Interviewer: The target is a GNAT family acetyltransferase from bacteria, one of the enzymes that move an acetyl group from acetyl-CoA onto another molecule. Its sequence, possibly a single domain, is: MIKELENFEINEVLDIWLKTNIKAHNFIDKNYWINNYELVKTKYIPNSKTLVYKEHNISKGFVSIMNDSFIGALFVLEDYQGKGIGKSLIDYCKNLYPKLELSVYKENTSAVAFYRKCGFKIEKEMQCEDIPNKEYLMKWIK
The starting design, a 65-residue minibinder, is: SASFAALLGANGEEIAARLEKKFDRLMRKLDEMEDDGDDDEEEREELERESGRVFSYMMHYPPNV

Here is the predicted structure of the unmutated complex.
């Protein structure tokens, strides 16, 4: 079931964020993520609408939306990936908003493929401001 | 990526601090536009997109699907 994040669930969402990033970015010292945990919890998550995918009282993934239009985060716990949870979260967002956009690193070809399957299209390629990476702006319109 | 990981390893605290300041500035600008009740739609959309991108950099988003 997909529901809006409640205060007592915020640490569950942060744990998904932490575990997934440590695994996905194994070249980065895990202390980077641990040291930013409190900032993500107290500043970034509260400035978004966060929807949680829960089954059998287990928070398995979440999506965070900025400004009623921008998907800032989509995370699914490793053990539950590849089971349609990410798509379910995106589909829920499509029912809430008339248009959605996001940015994704160009080199993350699996994420690009995922969002294309979700009906997003590449709008433009951009240079990241603070790092030497390229990213795509992707959009979906109802 | 390896280059992104190297940047964060050497400058991660500084990068996170700069992103936080930028995020605060962008959110303040959006607040001011909403409070005035008179906004340029194009400017608002750009600020919304930019704040979302900063949010994404802090979350280091891609899904593992």
């Amino acid at each position: 079931m997909i529901k809006e994040l409640e205060n007592f669930e915020i640490n569950e969402v942060l744990d998904i964020w932490l575990k997934t990033n440590i695994k996905a970015h194994n070249f980065i010292d895990k202390n980077y993520w641990i040291n930013n945990y409190e900032l993500v919890k107290t500043k970034y998550i509260p400035n978004s609408k966060t929807l949680v995918y829960k089954e059998h009282n287990i928070s398995k993934g979440f999506v965070s939306i900025m400004n009623d239009s921008f998907i800032g985060a989509l995370f699914v716990l490793e053990d539950y990936q590849g089971k349609g949870i990410g798509k379910s979260l995106i589909d829920y967002c499509k029912n809430l908003y008339p248009k959605l956009e996001l940015s994704v690193y160009k080199e993350n070809t699996s994420a690009v493929a995922f969002y294309r399957k979700c009906g997003f299209k590449i709008e433009k390629e951009m240079q990241c401001e603070d790092i030497p990476n390229k990213e795509y702006l992707m959009k979906w319109i109802k | 990526s390896a280059s992104f990981a190297a940047l964060l390893g050497a400058n991660g605290e500084e990068i996170a601090a700069r992103l936080e300041k930028k995020f605060d500035r962008l959110m303040r600008k959006l607040d001011e536009m909403e409070d005035d009740g008179d906004d340029d739609e194009e400017e608002r959309e750009e600020l919304e997109r930019e704040s979302g991108r900063v949010f994404s950099y802090m979350m280091h988003y891609p899904p593992n699907v």
How does it sit?

Designer: It lays two helices and a short C-terminal tail on the target. On helix 1, the binder's Phe4 and Leu7 pack on the target's Ile131, Leu8 on Ile28 and Tyr32, and Phe23 on Lys43, Tyr44, Asn47 and Met66, while Glu20 forms a salt bridge with Lys43. On helix 2, Phe55 covers the target's Tyr44, Ser48, Ser64, Met66 and Gly72, and Met59 reaches Trp17, Val40, Phe62, Ala73 and Phe75. In the tail, Val65 packs on Phe114. All of this, and every outcome below, comes from computer models, so experiments might tell a different story. A candidate becomes the template only if it scores above the current one.

Interviewer: Start near the front of helix 1. What does Ser3 to Asp do?

Designer: It is predicted to be tolerated, scoring level with the template, which stays. Ser3 only brushes the target's Pro132 and Asn133, and Asp3 has no steady contact at all. Probably little changes because little was there to lose.

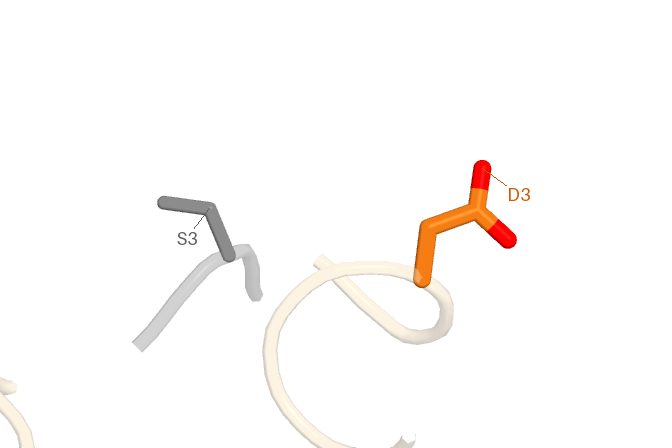
Ser3 to Asp, with the old side chain gray, the new one orange and the binder's old pose laid onto the new; no target residue is close enough to be drawn. Each close-up shows one of several predicted models, with close polar atoms joined by dashes; the discussion ignores those that don't recur across predictions.

Interviewer: And Tyr61 to Phe, in the tail?

Designer: No real change in score, so the template is kept. Tyr61 has no steady partner, whereas Phe61 packs on the target's Ile28, Tyr32 and Trp33. The contacts don't explain why this extra packing brings no predicted gain.

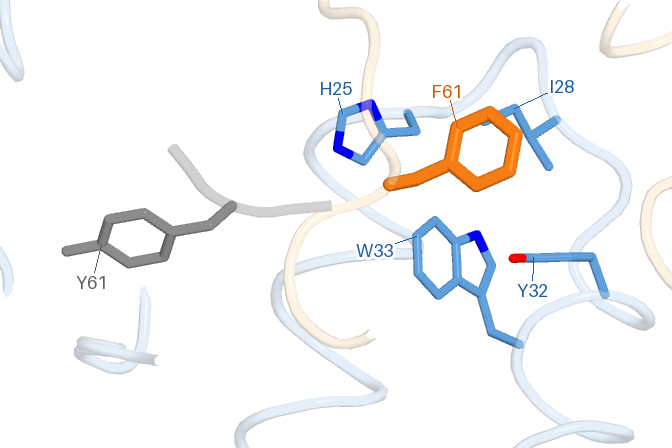
Tyr61 to Phe, with the old binder laid onto the new pose, near the target's His25, Ile28, Tyr32 and Trp33.

Interviewer: Next is Met58 to Ile, late in helix 2.

Designer: This mutation is computed to be neutral, and the template carries on unchanged. Both side chains pack on the target's Tyr44, though the binder's Phe23 loses its packing on Lys43. One nonpolar side chain seems able to stand in for the other here.

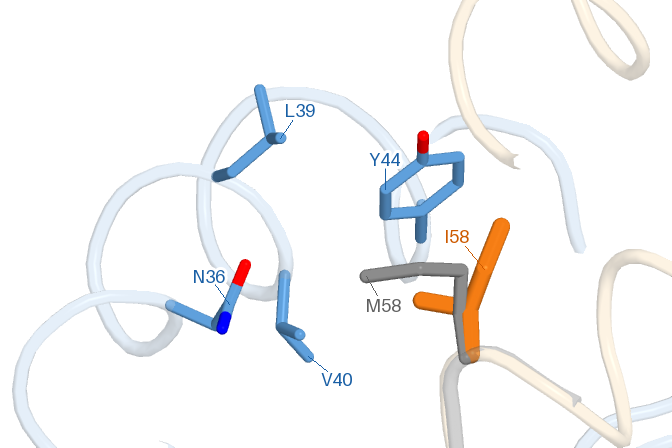
Met58 to Ile beside the target's Asn36, Leu39, Val40 and Tyr44.

Interviewer: What about a charge in the same helix, Ser56 to Glu?

Designer: Tolerated, by prediction, but no better than the template, which remains. Ser56 barely meets the target's Phe70, Gly72 and Ser103. Glu56 packs on Gly72 and hydrogen-bonds to Ser103, yet it also comes near Glu135, another negative charge. The gain and the repulsion may roughly cancel.

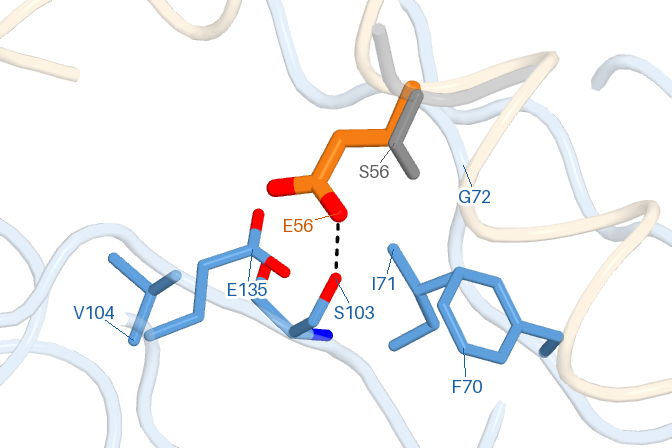
Ser56 to Glu near the target's Phe70, Ile71, Gly72, Ser103, Val104 and Glu135.

Interviewer: Now four mutations together on helix 1: Ala5 to Arg, Glu20 to Gln, Phe23 to Tyr and Met27 to Gln.

Designer: The set is predicted to be damaging, and the template stands. Arg5 packs on the target's Phe27 instead of Ile28. Gln20 keeps Leu39 but loses the salt bridge with Lys43. Tyr23 holds Lys43, Tyr44 and Met66 and adds a hydrogen bond to Asn47, while Gln27 gives up Met66. The lost charge pairing and nonpolar contact may contribute, but the blame can't be divided among the four.

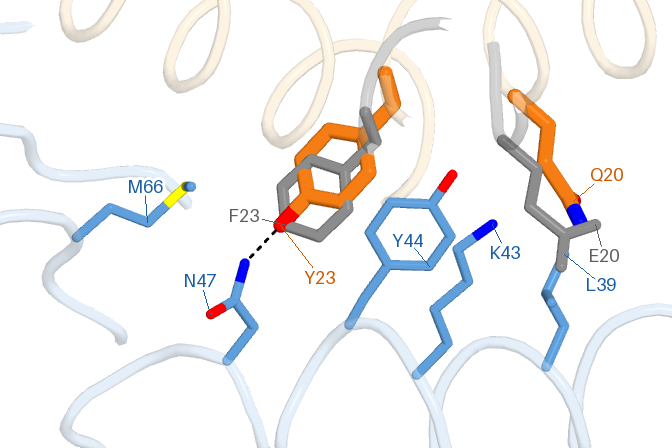
Phe23 to Tyr and Glu20 to Gln beside the target's Leu39, Lys43, Tyr44, Asn47 and Met66.

Interviewer: Back to helix 2, with Arg53 to Lys.

Designer: It scores about the same, so the template doesn't move. Lys53 keeps everything Arg53 had: packing on the target's Phe70 and Met126, and a salt bridge with Glu135. Keeping the positive charge likely accounts for the match.

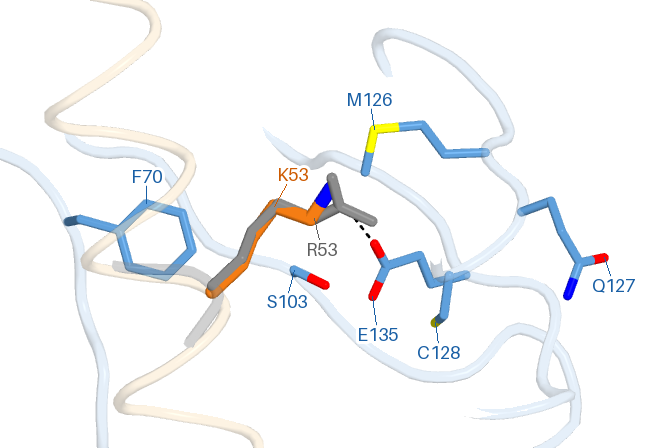
Arg53 to Lys near the target's Phe70, Ser103, Met126, Gln127, Cys128 and Glu135.

Interviewer: How does His60 to Ala fare, where the tail begins?

Designer: Neither above nor below the template in any meaningful way, and it isn't carried forward. His60 makes only faint contact with the target's Asn21, Trp33, Phe75 and Tyr105. Ala60 packs on Trp33, and its backbone hydrogen-bonds to His25. The original side chain probably contributes little.

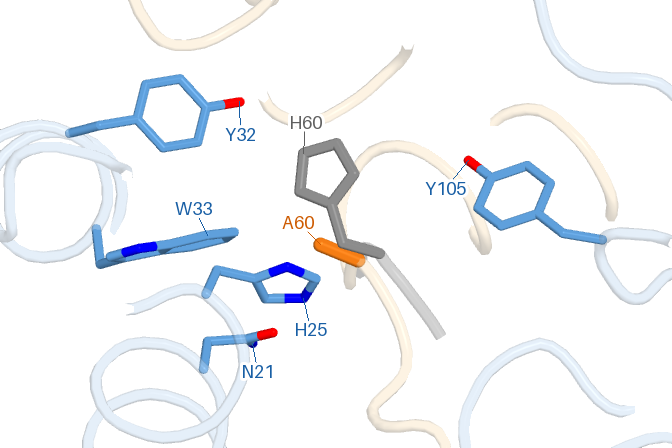
His60 to Ala near the target's Asn21, His25, Tyr32, Trp33 and Tyr105.

Interviewer: Further along the tail, Pro63 to Tyr?

Designer: Tolerated, according to the prediction, with the template kept. Pro63 hardly meets the target's Leu74 and Ala111, while Tyr63 packs on Asn108. One modest contact replaces two faint ones, which may be why the score holds level.

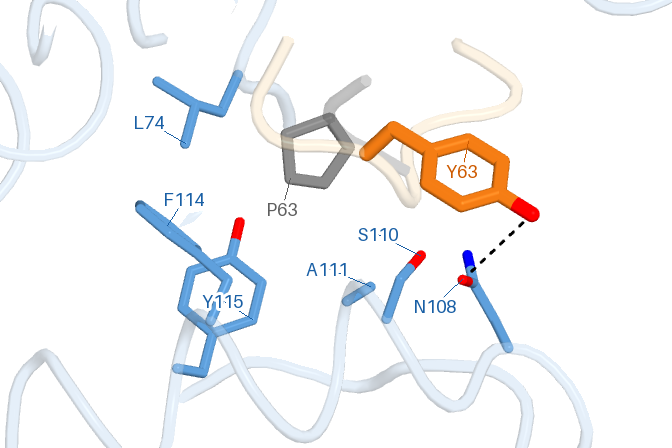
Pro63 to Tyr near the target's Leu74, Asn108, Ser110, Ala111, Phe114 and Tyr115.

Interviewer: Another set of four: Leu8 to Phe, Gly52 to Gln, Met58 to Leu and Met59 to Phe.

Designer: This candidate scores far below the template, which stays in place. The whole binder shifts. Phe8 leaves the target's Ile28 and Tyr32 for Ile131. Gln52 gains hydrogen bonds to Tyr44 and the backbone of Gly72, but Leu58 no longer packs on Tyr44, and Phe59 loses Phe62, Ala73 and Phe75. A bulkier ring at 59 may not fit that pocket, though no single mutation can be held responsible.

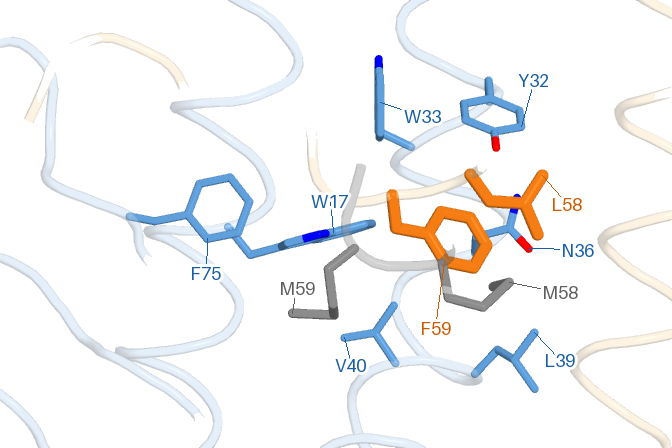
Met59 to Phe and Met58 to Leu near the target's Trp17, Tyr32, Trp33, Asn36, Leu39, Val40 and Phe75.

Interviewer: Then a single change, Glu45 to Tyr.

Designer: Essentially level, so the template stays. Glu45 pairs its charge with the target's Lys99; Tyr45 instead packs on Glu101 and hydrogen-bonds to it. One polar contact seems to be traded for another.

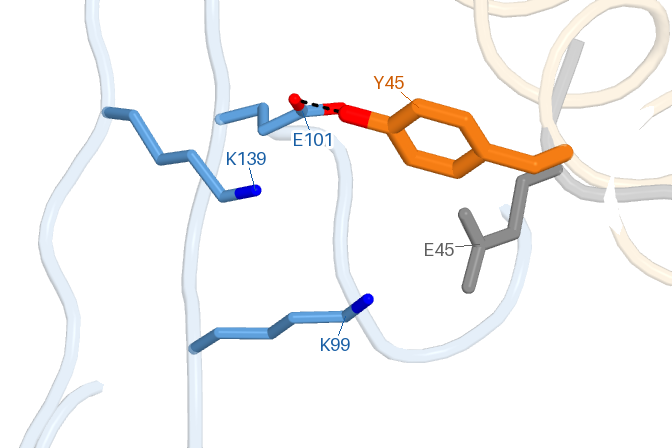
Glu45 to Tyr near the target's Lys99, Glu101 and Lys139.

Interviewer: Arg53 comes up again, this time to Val.

Designer: Also predicted to be tolerated, with no change of template. Val53 still packs on the target's Phe70 but loses Met126 and the salt bridge with Glu135. That salt bridge may be worth little here, since losing it carries no computed penalty.

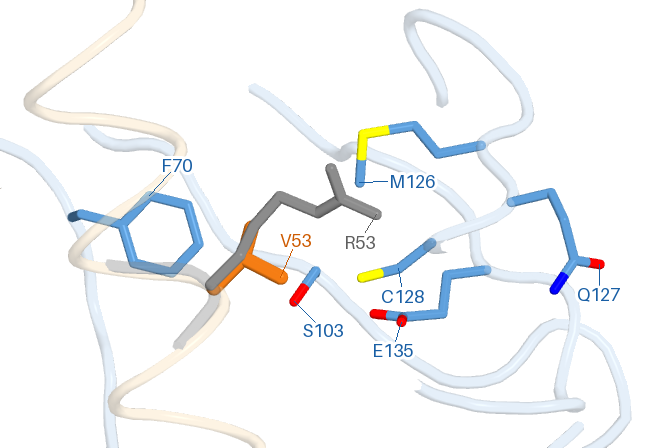
Arg53 to Val near the target's Phe70, Ser103, Met126, Gln127, Cys128 and Glu135.

Interviewer: And Pro63 to Gln?

Designer: It scores on a par with the template, which is retained. Gln63 hydrogen-bonds to the target's Asn21 and packs on Phe75, and the binder's Val65 picks up Leu74 and Val76. The contacts look richer, and they don't explain the flat result.

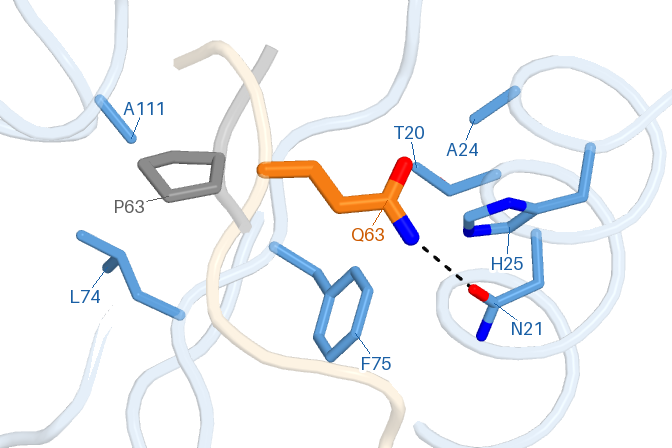
Pro63 to Gln near the target's Thr20, Asn21, Ala24, His25, Leu74, Phe75 and Ala111.

Interviewer: Position 5 returns on its own, Ala5 to Leu.

Designer: This one is predicted to be advantageous, and it becomes the template. Ala5 packs only on the target's Ile28; Leu5 reaches His25, Phe27 and Ile28. A larger nonpolar side chain probably fills this mostly nonpolar patch better.

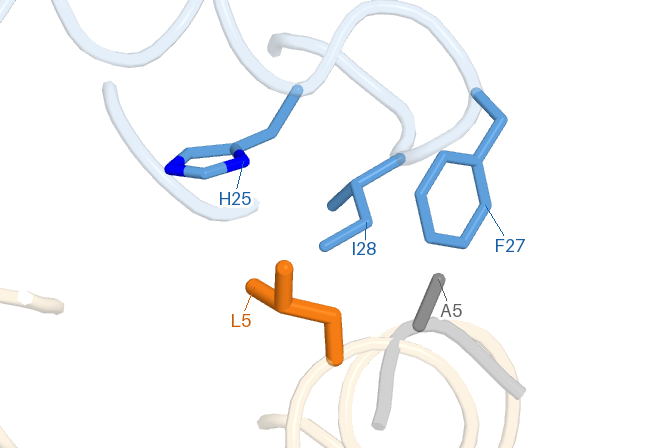
Ala5 to Leu beside the target's His25, Phe27 and Ile28.

Interviewer: On that new template, four at once: Glu43 to Leu, Tyr57 to Arg, His60 to Val and Tyr61 to Gln.

Designer: Together they are computed to be favorable, and the candidate becomes the template. Arg57 swaps Tyr57's hydrogen bond to the target's Glu135 for a salt bridge. Val60 packs on His25 and Trp33, losing His60's hydrogen bond to Tyr32. Gln61, where Tyr61 barely met Phe75, packs on Leu74 and hydrogen-bonds to its backbone. Leu43, like Glu43, has no steady contact. The new polar contacts plausibly help, but the credit belongs to the set.

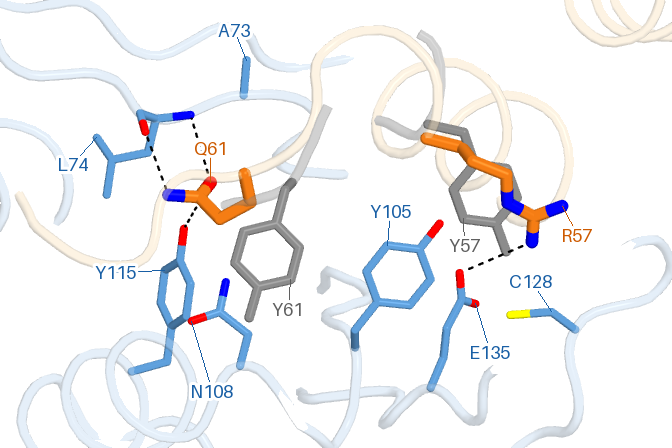
Tyr61 to Gln and Tyr57 to Arg near the target's Ala73, Leu74, Tyr105, Asn108, Tyr115, Cys128 and Glu135.

Interviewer: What does Ala2 to Leu add?

Designer: Nothing measurable in the predictions: it scores level, and the template is unchanged. Both side chains barely meet the target's Glu107. A nonpolar side chain likely has little to offer a charged neighbor.

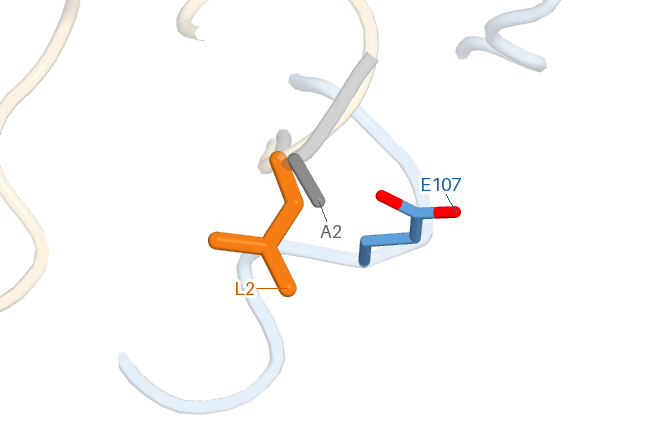
Ala2 to Leu near the target's Glu107.

Interviewer: And Phe4 to Leu, Leu8 to Met, Phe23 to Asn and Glu45 to Trp, all together?

Designer: The group is computed to be unfavorable, so the template holds. Leu4 keeps the target's Tyr105 but loses Ile131 and the backbone hydrogen bond to Asn133. Asn23 keeps only Tyr44, losing Lys43, Asn47 and Met66. Met8 still packs on Ile28 and Tyr32, and Trp45 barely touches Lys99, as Glu45 did. The smaller side chains at 4 and 23 may leave nonpolar surface uncovered, but the mutations aren't separated.

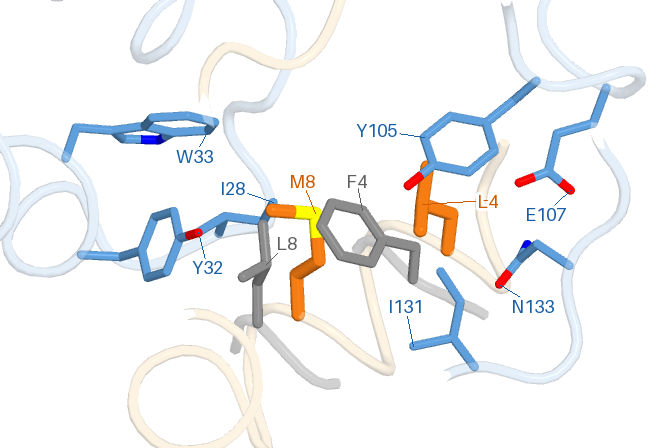
Phe4 to Leu and Leu8 to Met near the target's Ile28, Tyr32, Trp33, Tyr105, Glu107, Ile131 and Asn133.

Interviewer: So which design comes out on top?

Designer: The one combining Ala5 to Leu with Glu43 to Leu, Tyr57 to Arg, His60 to Val and Tyr61 to Gln. It scores above the starting design, and its sequence is: SASFLALLGANGEEIAARLEKKFDRLMRKLDEMEDDGDDDEELREELERESGRVFSRMMVQPPNV

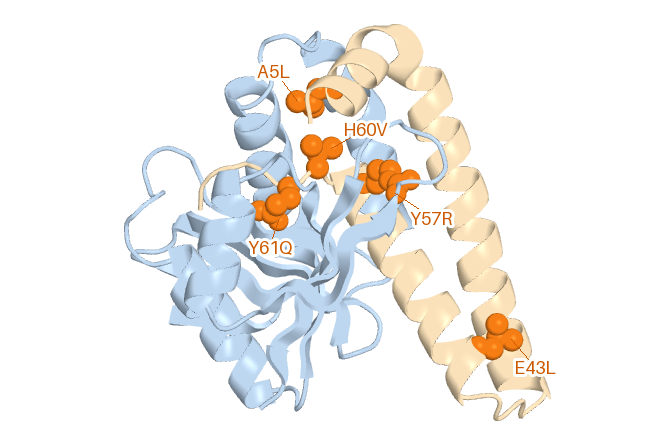
The whole complex, with the target pale blue, the binder pale orange and the side chains that differ from the start shown as orange spheres.

Interviewer: What does this target want from a binder?

Designer: The predictions favor a nonpolar core. Position 5 gives the clearest lesson: Leu alone improves on Ala against the target's His25 and Ile28. Phe4, Leu8, Phe23 and Met59 carry much of the remaining packing, and sets that alter them score below the template, though none is tested alone. Position 58 accepts Ile as well as Met.

Charge matters at the edges. Glu20 suits the target's Lys43, and Arg57 suits Glu135, but both were changed only within sets. Position 53 is forgiving: Arg, Lys and Val score alike. In the tail, Val60 and Gln61 belong to a favorable set, while position 63 tolerates Pro, Tyr or Gln.

What to avoid, as far as the predictions go, is replacing several core side chains at once, or counting new contacts as proof of a gain. Several candidates add contacts and score no better.